Designing a minibinder against a single-stranded DNA-binding protein

The target is the single-stranded DNA-binding protein of Membranihabitans. The site is a surface of strands and adjoining loops, where aromatic side chains lie among positively charged ones.

Target sequence: MKNVRNQVQIIGRLGRDVELKTTQGDKKLANMNVAVNRYYTNAIGQKVENTDWFRVVAWGKMAENMANILHKGDEVMIQGRLATRSYEDKNKILQYVTEIVAEQFLFITSPKQVVAS

Starting minibinder, 93 residues: MTKEEAIELIKELIELMNKKRKEELKEIFKKMKEAKEKGFKSEKEKRDLIFDLKGVLVDVAFEHIIPGVGEMAKEMFSIVFDNLDEFIEKLNQ

Predicted starting complex, target first:
Amino acid sequence: MKNVRNQVQIIGRLGRDVELKTTQGDKKLANMNVAVNRYYTNAIGQKVENTDWFRVVAWGKMAENMANILHKGDEVMIQGRLATRSYEDKNKILQYVTEIVAEQFLFITSPKQVVAS
Amino acid sequence: MTKEEAIELIKELIELMNKKRKEELKEIFKKMKEAKEKGFKSEKEKRDLIFDLKGVLVDVAFEHIIPGVGEMAKEMFSIVFDNLDEFIEKLNQ
């Protein structure tokens, strides 16, 4: 059973193709951003569509699998955990980022209808 | 944020782009310019173009940890569309 203290699930579309890198120690890292649409009714009764963008990363075999399977615009379900990391920018200022570390994914659909290239 | 602040943020993102992202943005701007002159061919074309623009700019903002991504993304397309020549000039610097 997964650690229920830190679990997230999103369903959304990849904003760009998966970026696959090899880090120090020969570990694979996949970087991607995922657009998640949210619908709500505002105070005057109008339906509004809003989009949230999330940074998603994956490591090792998961990274390779995501890079091979997923393409820009694909709809994907991501299950994983939130992780916060820090780094110093070029001005030596400590920066913090929160990202989703993918532990499982499911390809749902491709929005690409065949468009004659 | 103000429109002026959003314009400057987008210019900063363009400045930070690597060559590959700049080439992608050039193709997006070319399509936007066509649409500005001739109109969009379909609602799907417009939505795809909006998605493409947001994807590239948001990706740069995430890579460089630039705050304001959510707020910028809401108005990003209209700001770029309304000031397209200025952003094309920035991209070509």
């Amino acid at each position: 059973m997964k650690n229920v203290r830190n679990q997230v699930q999103i369903i959304g579309r990849l904003g760009r193709d998966v970026e696959l890198k090899t880090t120090q120690g020969d570990k694979k890292l996949a970087n991607m951003n995922v657009a998640v649409n949210r619908y709500y009714t505002n105070a005057i009764g109008q339906k509004v569509e809003n989009t949230d963008w999330f940074r998603v990363v994956a490591w090792g075999k998961m990274a390779e699998n995501m890079a091979n399977i997923l393409h820009k615009g694909d709809e994907v379900m991501i299950q994983g955990r939130l992780a916060t990391r820090s780094y110093e920018d070029k001005n030596k200022i400590l920066q913090y980022v929160t990202e989703i570390v993918a532990e499982q994914f499911l390809f749902i659909t491709s929005p690409k209808q065949v468009v004659a290239s | 944020m103000t429109k002026e602040e959003a314009i400057e943020l987008i210019k900063e993102l363009i400045e930070l782009m690597n060559k590959k992202r700049k080439e992608e943005l050039k193709e997006i701007f070319k399509k936007m310019k066509e649409a500005k002159e001739k109109g969009f061919k379909s609602e799907k074309e417009k939505r795809d173009l909006i998605f493409d623009l947001k994807g590239v700019l948001v990706d740069v903002a995430f890579e460089h940890i630039i705050p304001g991504v959510g707020e910028m993304a809401k108005e990003m397309f209209s700001i770029v569309f309304d000031n397209l020549d200025e952003f094309i000039e920035k991209l070509n610097q």

The binder meets this surface mainly through helix 3. Its F51, K54, V58 and F62 gather around target W53, while its D52 and D59 form salt bridges with target K72 and R16, respectively. Helix 2 also approaches target R16, and a binder loop reaches target Y87 and V97.

Each trial mutates the working design, the best sequence up to that point, and is compared with it. All structures and binding effects here are computed, and none has been checked by experiment.

Trial 1 makes F62V in helix 3, where the phenylalanine lies against target N33, W53, F54 and R55. Predicted binding is greatly reduced. The binder can no longer be placed on the target with confidence, so there are no new contacts to interpret. A small, branched valine probably cannot cover the surface that the ring does. The mutation is dropped.

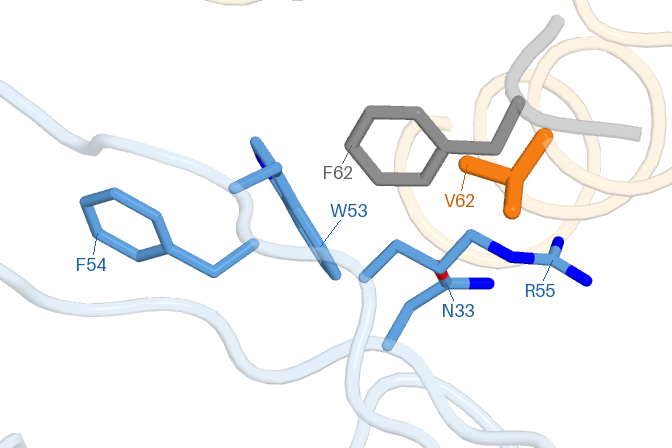
F62V beside target N33, W53, F54 and R55, with the old side chain in gray, the new one in orange and target residues in blue. In every panel, a dashed line is a polar contact in that particular model; the description keeps to bonds found in a majority of the models.

Trial 2 makes I65G, removing a loop side chain that rests on target Y87 and V97. Predicted binding is essentially unchanged, and I65 stays. The glycine backbone forms a hydrogen bond with target Y87, which may make up for the lost hydrophobic contact.

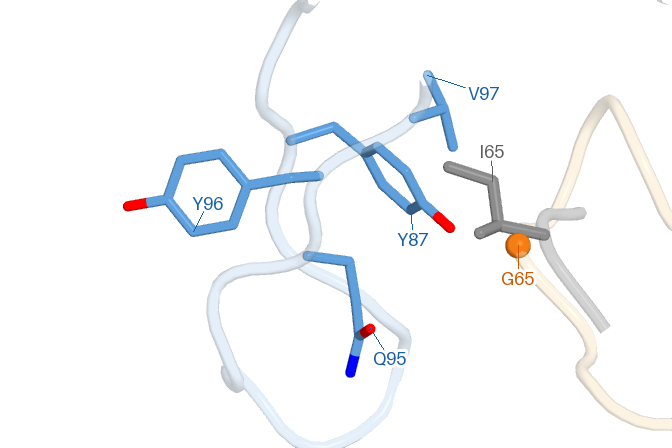
I65G with target Y87, Q95, Y96 and V97.

Trial 3 is K54D+F62I, both in helix 3. The lysine leans on target W53, and the phenylalanine covers target N33, W53, F54 and R55. The pair underperforms in silico and is set aside. No reliable bound arrangement emerges. Loss of the ring is a plausible cause, given trial 1, but the effect of the aspartate cannot be separated from it.

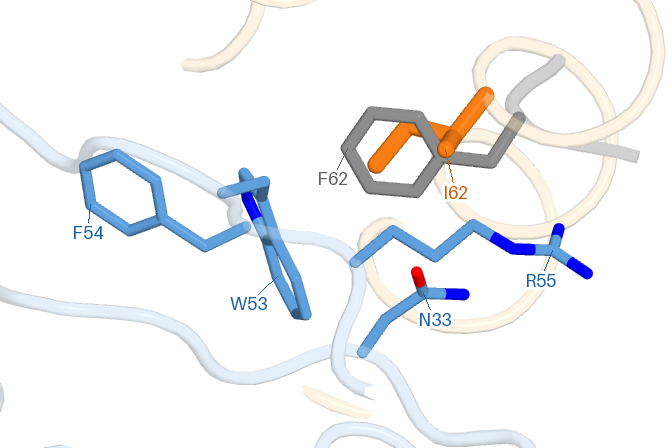
F62I with target N33, W53, F54 and R55.

Trial 4 makes R21E+E24Q in helix 2. Binder R21 holds a positive charge near the likewise positive target R16, with which binder E24 forms a salt bridge. The modelled interface fares about the same, so neither mutation is kept. The new E21 only grazes target R16, Q24 hydrogen-bonds to it, and the backbone of binder G55 gains a hydrogen bond to target N33. Removing a repulsion and giving up a salt bridge may roughly cancel.

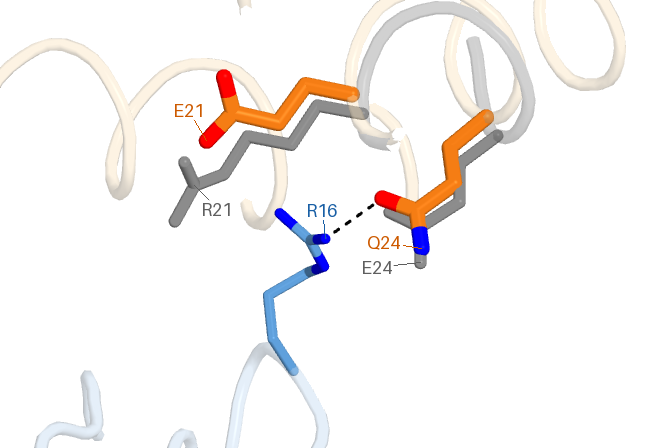
R21E+E24Q with target R16.

Trial 5 makes G70A in helix 4, at a position with no consistent target contact. Predicted binding hardly moves, and the glycine stays. The alanine finds no partner either, although binder F51 picks up contact with target G73. There seems to be room for a methyl group here, but little for it to do.

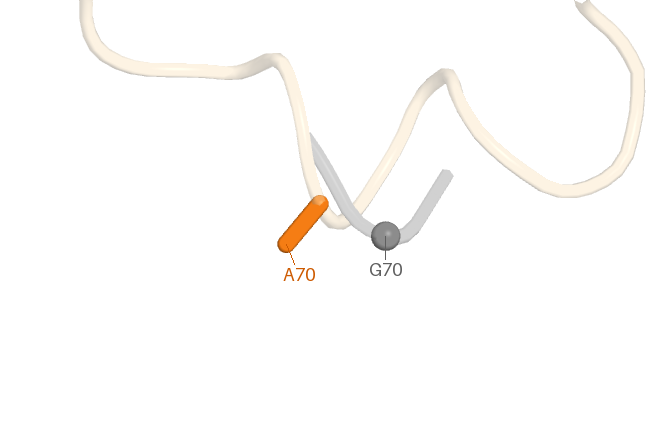
G70A, with no target residue near enough to draw.

Trial 6 makes K74Q in helix 4, where the lysine just brushes target N50. The variant is predicted to bind about equally well and is not adopted. Glutamine makes the same glancing contact, suggesting that the charge at this peripheral position matters little.

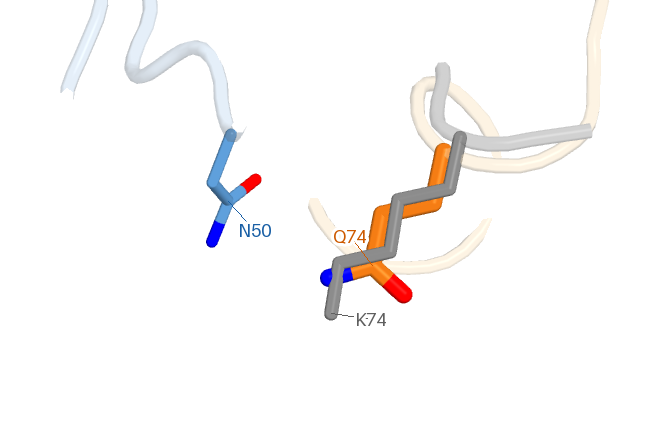
K74Q with target N50.

Trial 7 is K19P+I65G. Binder K19, in helix 2, has no lasting contact with the target, while binder I65 lies on target Y87 and V97. In silico the pair is level with the working design, which is retained. Proline stays clear of the target, and the glycine backbone again hydrogen-bonds to target Y87. Proline often disturbs helices, but no net cost is apparent here.

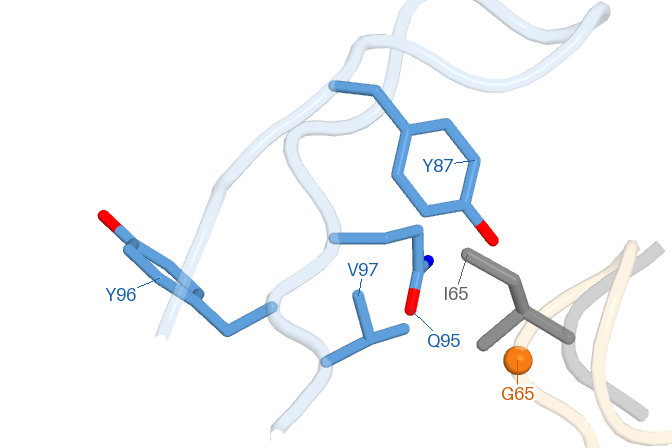
I65G with target Y87, Q95, Y96 and V97.

Trial 8 makes K54Q in helix 3, replacing the lysine that lies against target W53. The modelled interface improves greatly, and K54Q enters the working design. Glutamine keeps the packing on target W53 and adds a hydrogen bond to it, while binder F51 gains contact with target A35 and G73. A neutral amide probably suits this spot because it can both pack and hydrogen-bond without bringing positive charge to a basic surface.

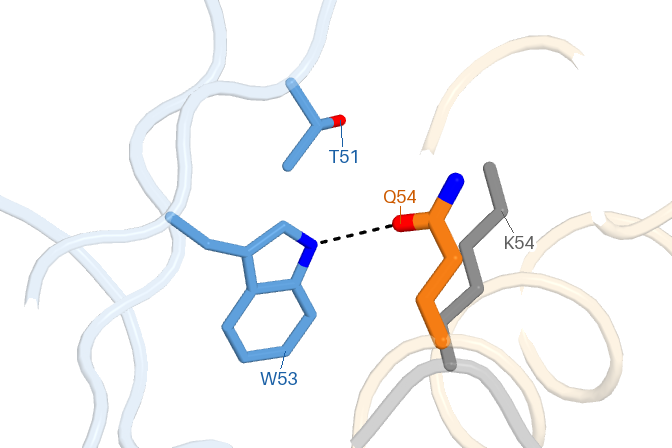
K54Q with target T51 and W53.

Trial 9 is E24W+G55N. Binder E24 in helix 2 pairs with target R16, and binder G55 in helix 3 lightly touches target G15, R16 and W53. Predicted binding is reduced, and both mutations are discarded. Tryptophan gives up the salt bridge and only skims target K72. Asparagine packs against target G15 and W53 and hydrogen-bonds to the G15 backbone, while binder F51 loses target G73. The lost salt bridge, crowding at position 55, or both could be responsible.

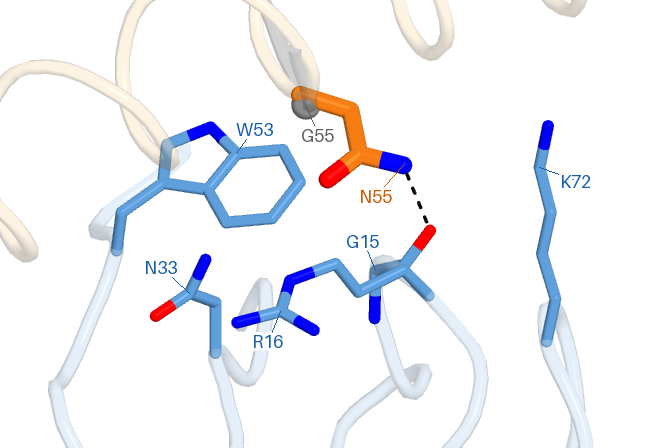
G55N with target G15, R16, N33, W53 and K72.

Trial 10 makes E24D, shortening the helix 2 acid that forms a salt bridge with target R16. This variant is predicted to bind better and becomes the working design. Aspartate makes the same salt bridge, so the contacts do not explain the gain. One possibility is that a shorter side chain gives up less freedom when it pairs.

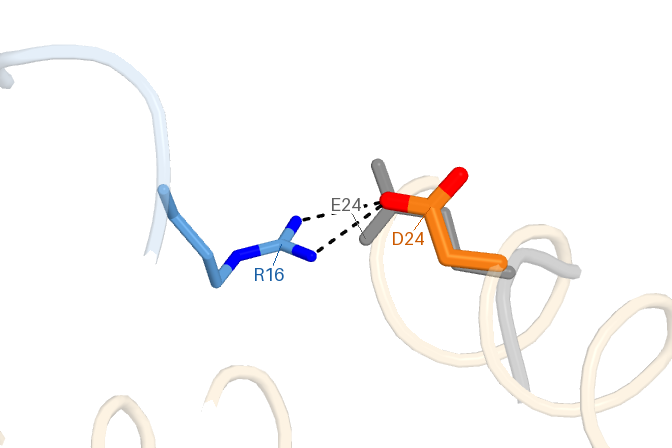
E24D with target R16.

Trial 11 is R21Q+E63D. Each old residue sits near a charge of its own sign: R21 in helix 2 near target R16, and E63 in helix 3 near target E19. The pair outperforms the working design in silico, and both mutations are carried forward. Binder Q21 only grazes target R16. Binder D63 remains near target E19 but forms a salt bridge with target R55. Elsewhere, binder I65 regains contact with target V97, and binder F51 loses target A35. Relief of repulsion and the new ion pair are both plausible contributors, and neither mutation can be credited alone.

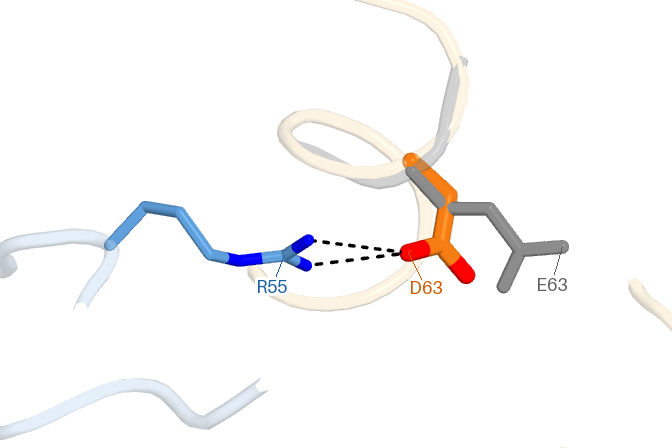
E63D with target R55.

Trial 12 makes D24I in helix 2, exchanging the acid paired with target R16 for a hydrophobic side chain. The modelled interface deteriorates, so D24 stays. Isoleucine makes no stable contact with the target. Together with the earlier variants, this suggests that position 24 needs a charged or polar group able to engage the arginine.

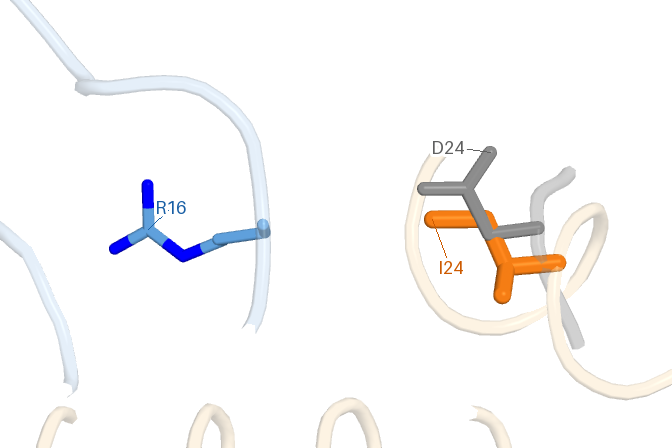
D24I with target R16.

Trial 13 makes L25V at a helix 2 position that does not regularly touch the target. Predicted binding is about unchanged, and the leucine is retained. Valine also stays out of the interface. The hydrogen bond from binder Q54 to target W53 disappears without an evident penalty, a caution against attributing the whole benefit of K54Q to that bond.

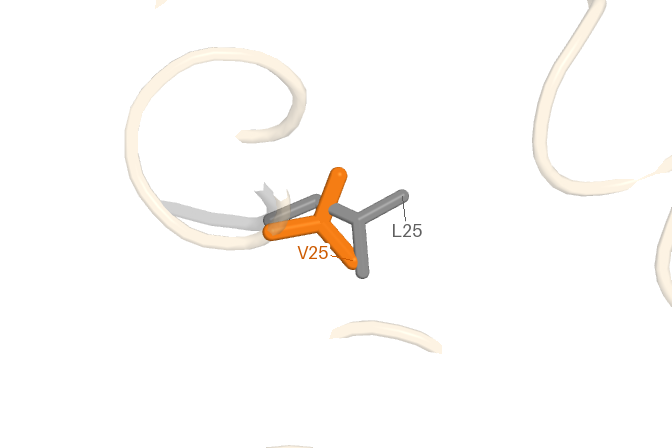
L25V, with no target residue near enough to draw.

Trial 14 makes F51N in helix 3, where the ring now rests against target R13, G15 and W53. The mutant is predicted to bind worse and is dropped. Asparagine holds none of those contacts, and binder Q54 loses its hydrogen bond to target W53, although binder V56 gains contact with target R16. A small polar side chain probably cannot replace the broad nonpolar face of the ring.

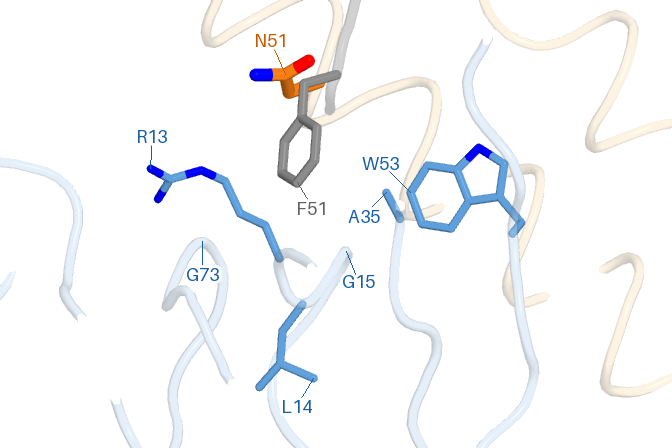
F51N with target R13, L14, G15, A35, W53 and G73.

Trial 15 makes Q21D in helix 2, where the glutamine scarcely reaches target R16. The two designs perform about alike in silico, and Q21 stays. Aspartate forms a salt bridge with target R16 and binder V56 packs against that arginine, while binder I65 loses target V97. Since binder D24 and D59 already pair with target R16, another acid may have little to add.

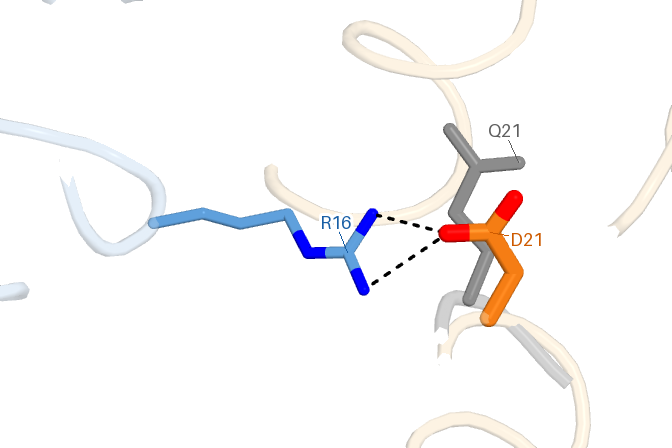
Q21D with target R16.

Trial 16 makes F62Y, adding a hydroxyl to the helix 3 ring that contacts target N33, W53, F54 and R55. Predicted binding is reduced, and the phenylalanine is kept. Tyrosine hydrogen-bonds to the backbone of target W53 and still lies on target F54 and R55, but no longer packs against N33 or W53. Accommodating the hydroxyl probably shifts the ring, costing more in packing than the bond returns.

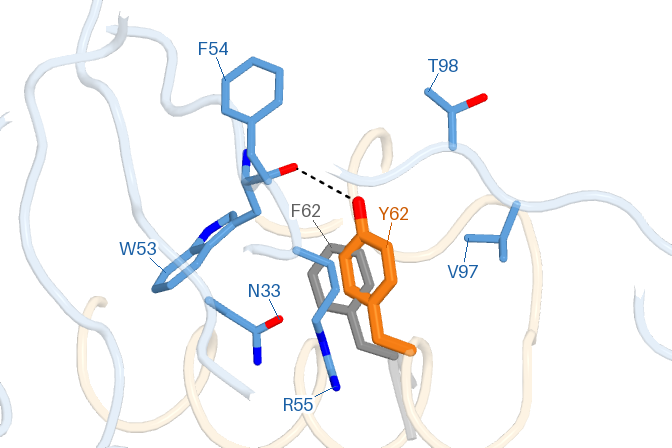
F62Y with target N33, W53, F54, R55, V97 and T98.

Trial 17 is V56Q+D59E in helix 3. Binder V56 just touches target R16. Binder D59 packs against that arginine, now forms salt bridges with both it and target R55, and hydrogen-bonds to target N33. The modelled interface deteriorates sharply, and the pair is rejected. Glutamine remains marginal, while glutamate keeps target R16 but loses R55 and N33. Binder K20 also brings its positive charge near target R16, and binder I65 loses target V97. The longer acid may fit this polar network poorly, though a contribution from V56Q cannot be excluded.

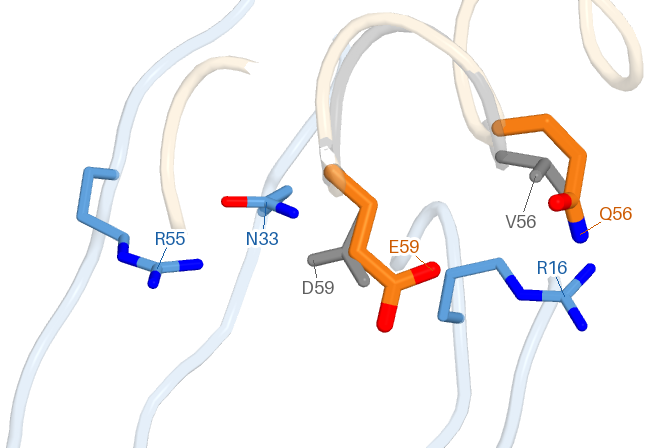
V56Q+D59E with target R16, N33 and R55.

Trial 18 is F62R+G70I. Binder F62 in helix 3 sits on target N33, W53, F54 and R55, and binder G70 in helix 4 now brushes target T51. The variant is predicted to bind far worse and is discarded. Arginine lies against target N31 and R55, and isoleucine against target W53. Binder D59 and D63 lose their salt bridges to target R55, and D59 its hydrogen bond to target N33, although binder F51 and I65 gain target A35 and Q95, respectively. Replacing the ring with a positive charge beside target R55 probably disrupts the site, and bulk at position 70 may add to this.

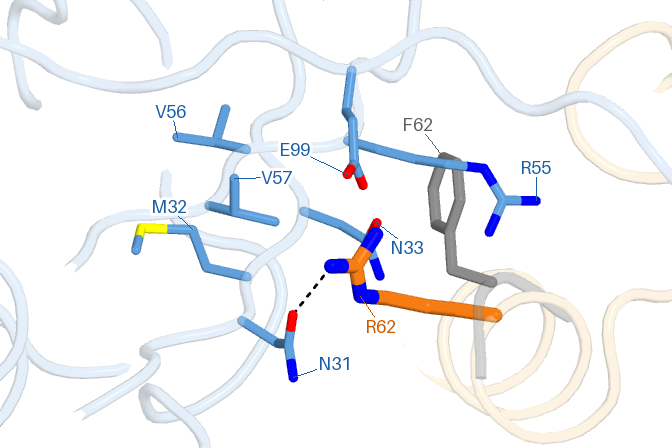
F62R with target N31, M32, N33, R55, V56, V57 and E99.

Trial 19 repeats G70A in the present working design, where the helix 4 glycine lightly touches target T51. Predicted binding is much the same, and G70 remains. Alanine makes no persistent target contact, so, as in trial 5, the methyl group appears merely tolerated.

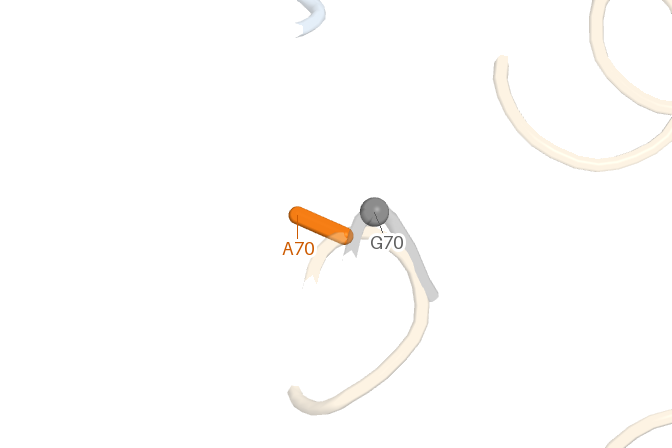
G70A, with no target residue near enough to draw.

The best design overall carries R21Q+E24D+K54Q+E63D. It is predicted to bind far better than the starting design, and its interface is modelled with confidence.

Final sequence: MTKEEAIELIKELIELMNKKQKEDLKEIFKKMKEAKEKGFKSEKEKRDLIFDLQGVLVDVAFDHIIPGVGEMAKEMFSIVFDNLDEFIEKLNQ

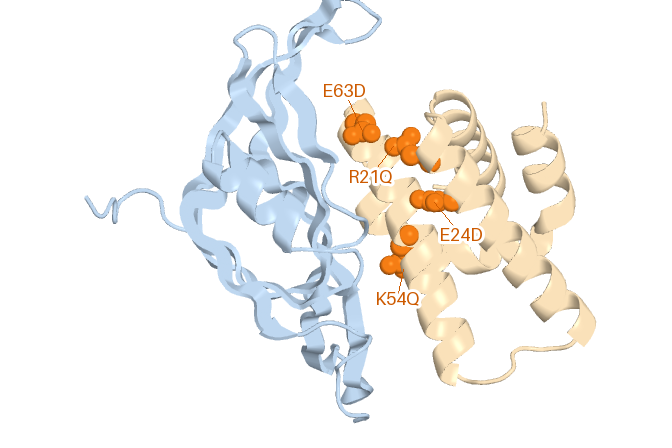
The whole final complex, with the target in pale blue, the binder in pale orange and the side chains that differ from the start as orange spheres.

For this target, the predictions favor a helix that surrounds target W53 with uncharged side chains: phenylalanine at binder positions 51 and 62, glutamine at 54, and valine at 58, which is never varied. Glutamine in place of lysine at 54 gives the largest predicted gain. Every variant that replaces binder F62 underperforms in silico, even the one with tyrosine.

Around that core, the predictions favor short acids facing the target's basic residues. Binder D24 pairs with target R16, binder D59 links target R16, N33 and R55, and binder D63 also reaches target R55. The preference for aspartate over glutamate is isolated only at position 24, and the pairing of binder D52 with target K72 is never probed. Glutamine and aspartate serve about equally at binder position 21, and the substitutions tried at 19, 25, 65 and 74, like alanine at 70, make little difference.

The predictions argue against giving up either phenylalanine or placing a hydrophobic residue at binder position 24. Less certainly, because these mutations come in pairs, they disfavor arginine at 21, a longer acid at 59 and added bulk at 55 or 70. An extra hydrogen bond or salt bridge is not enough in itself, and the favored designs keep both the packing around target W53 and the pairing with target R16 and R55.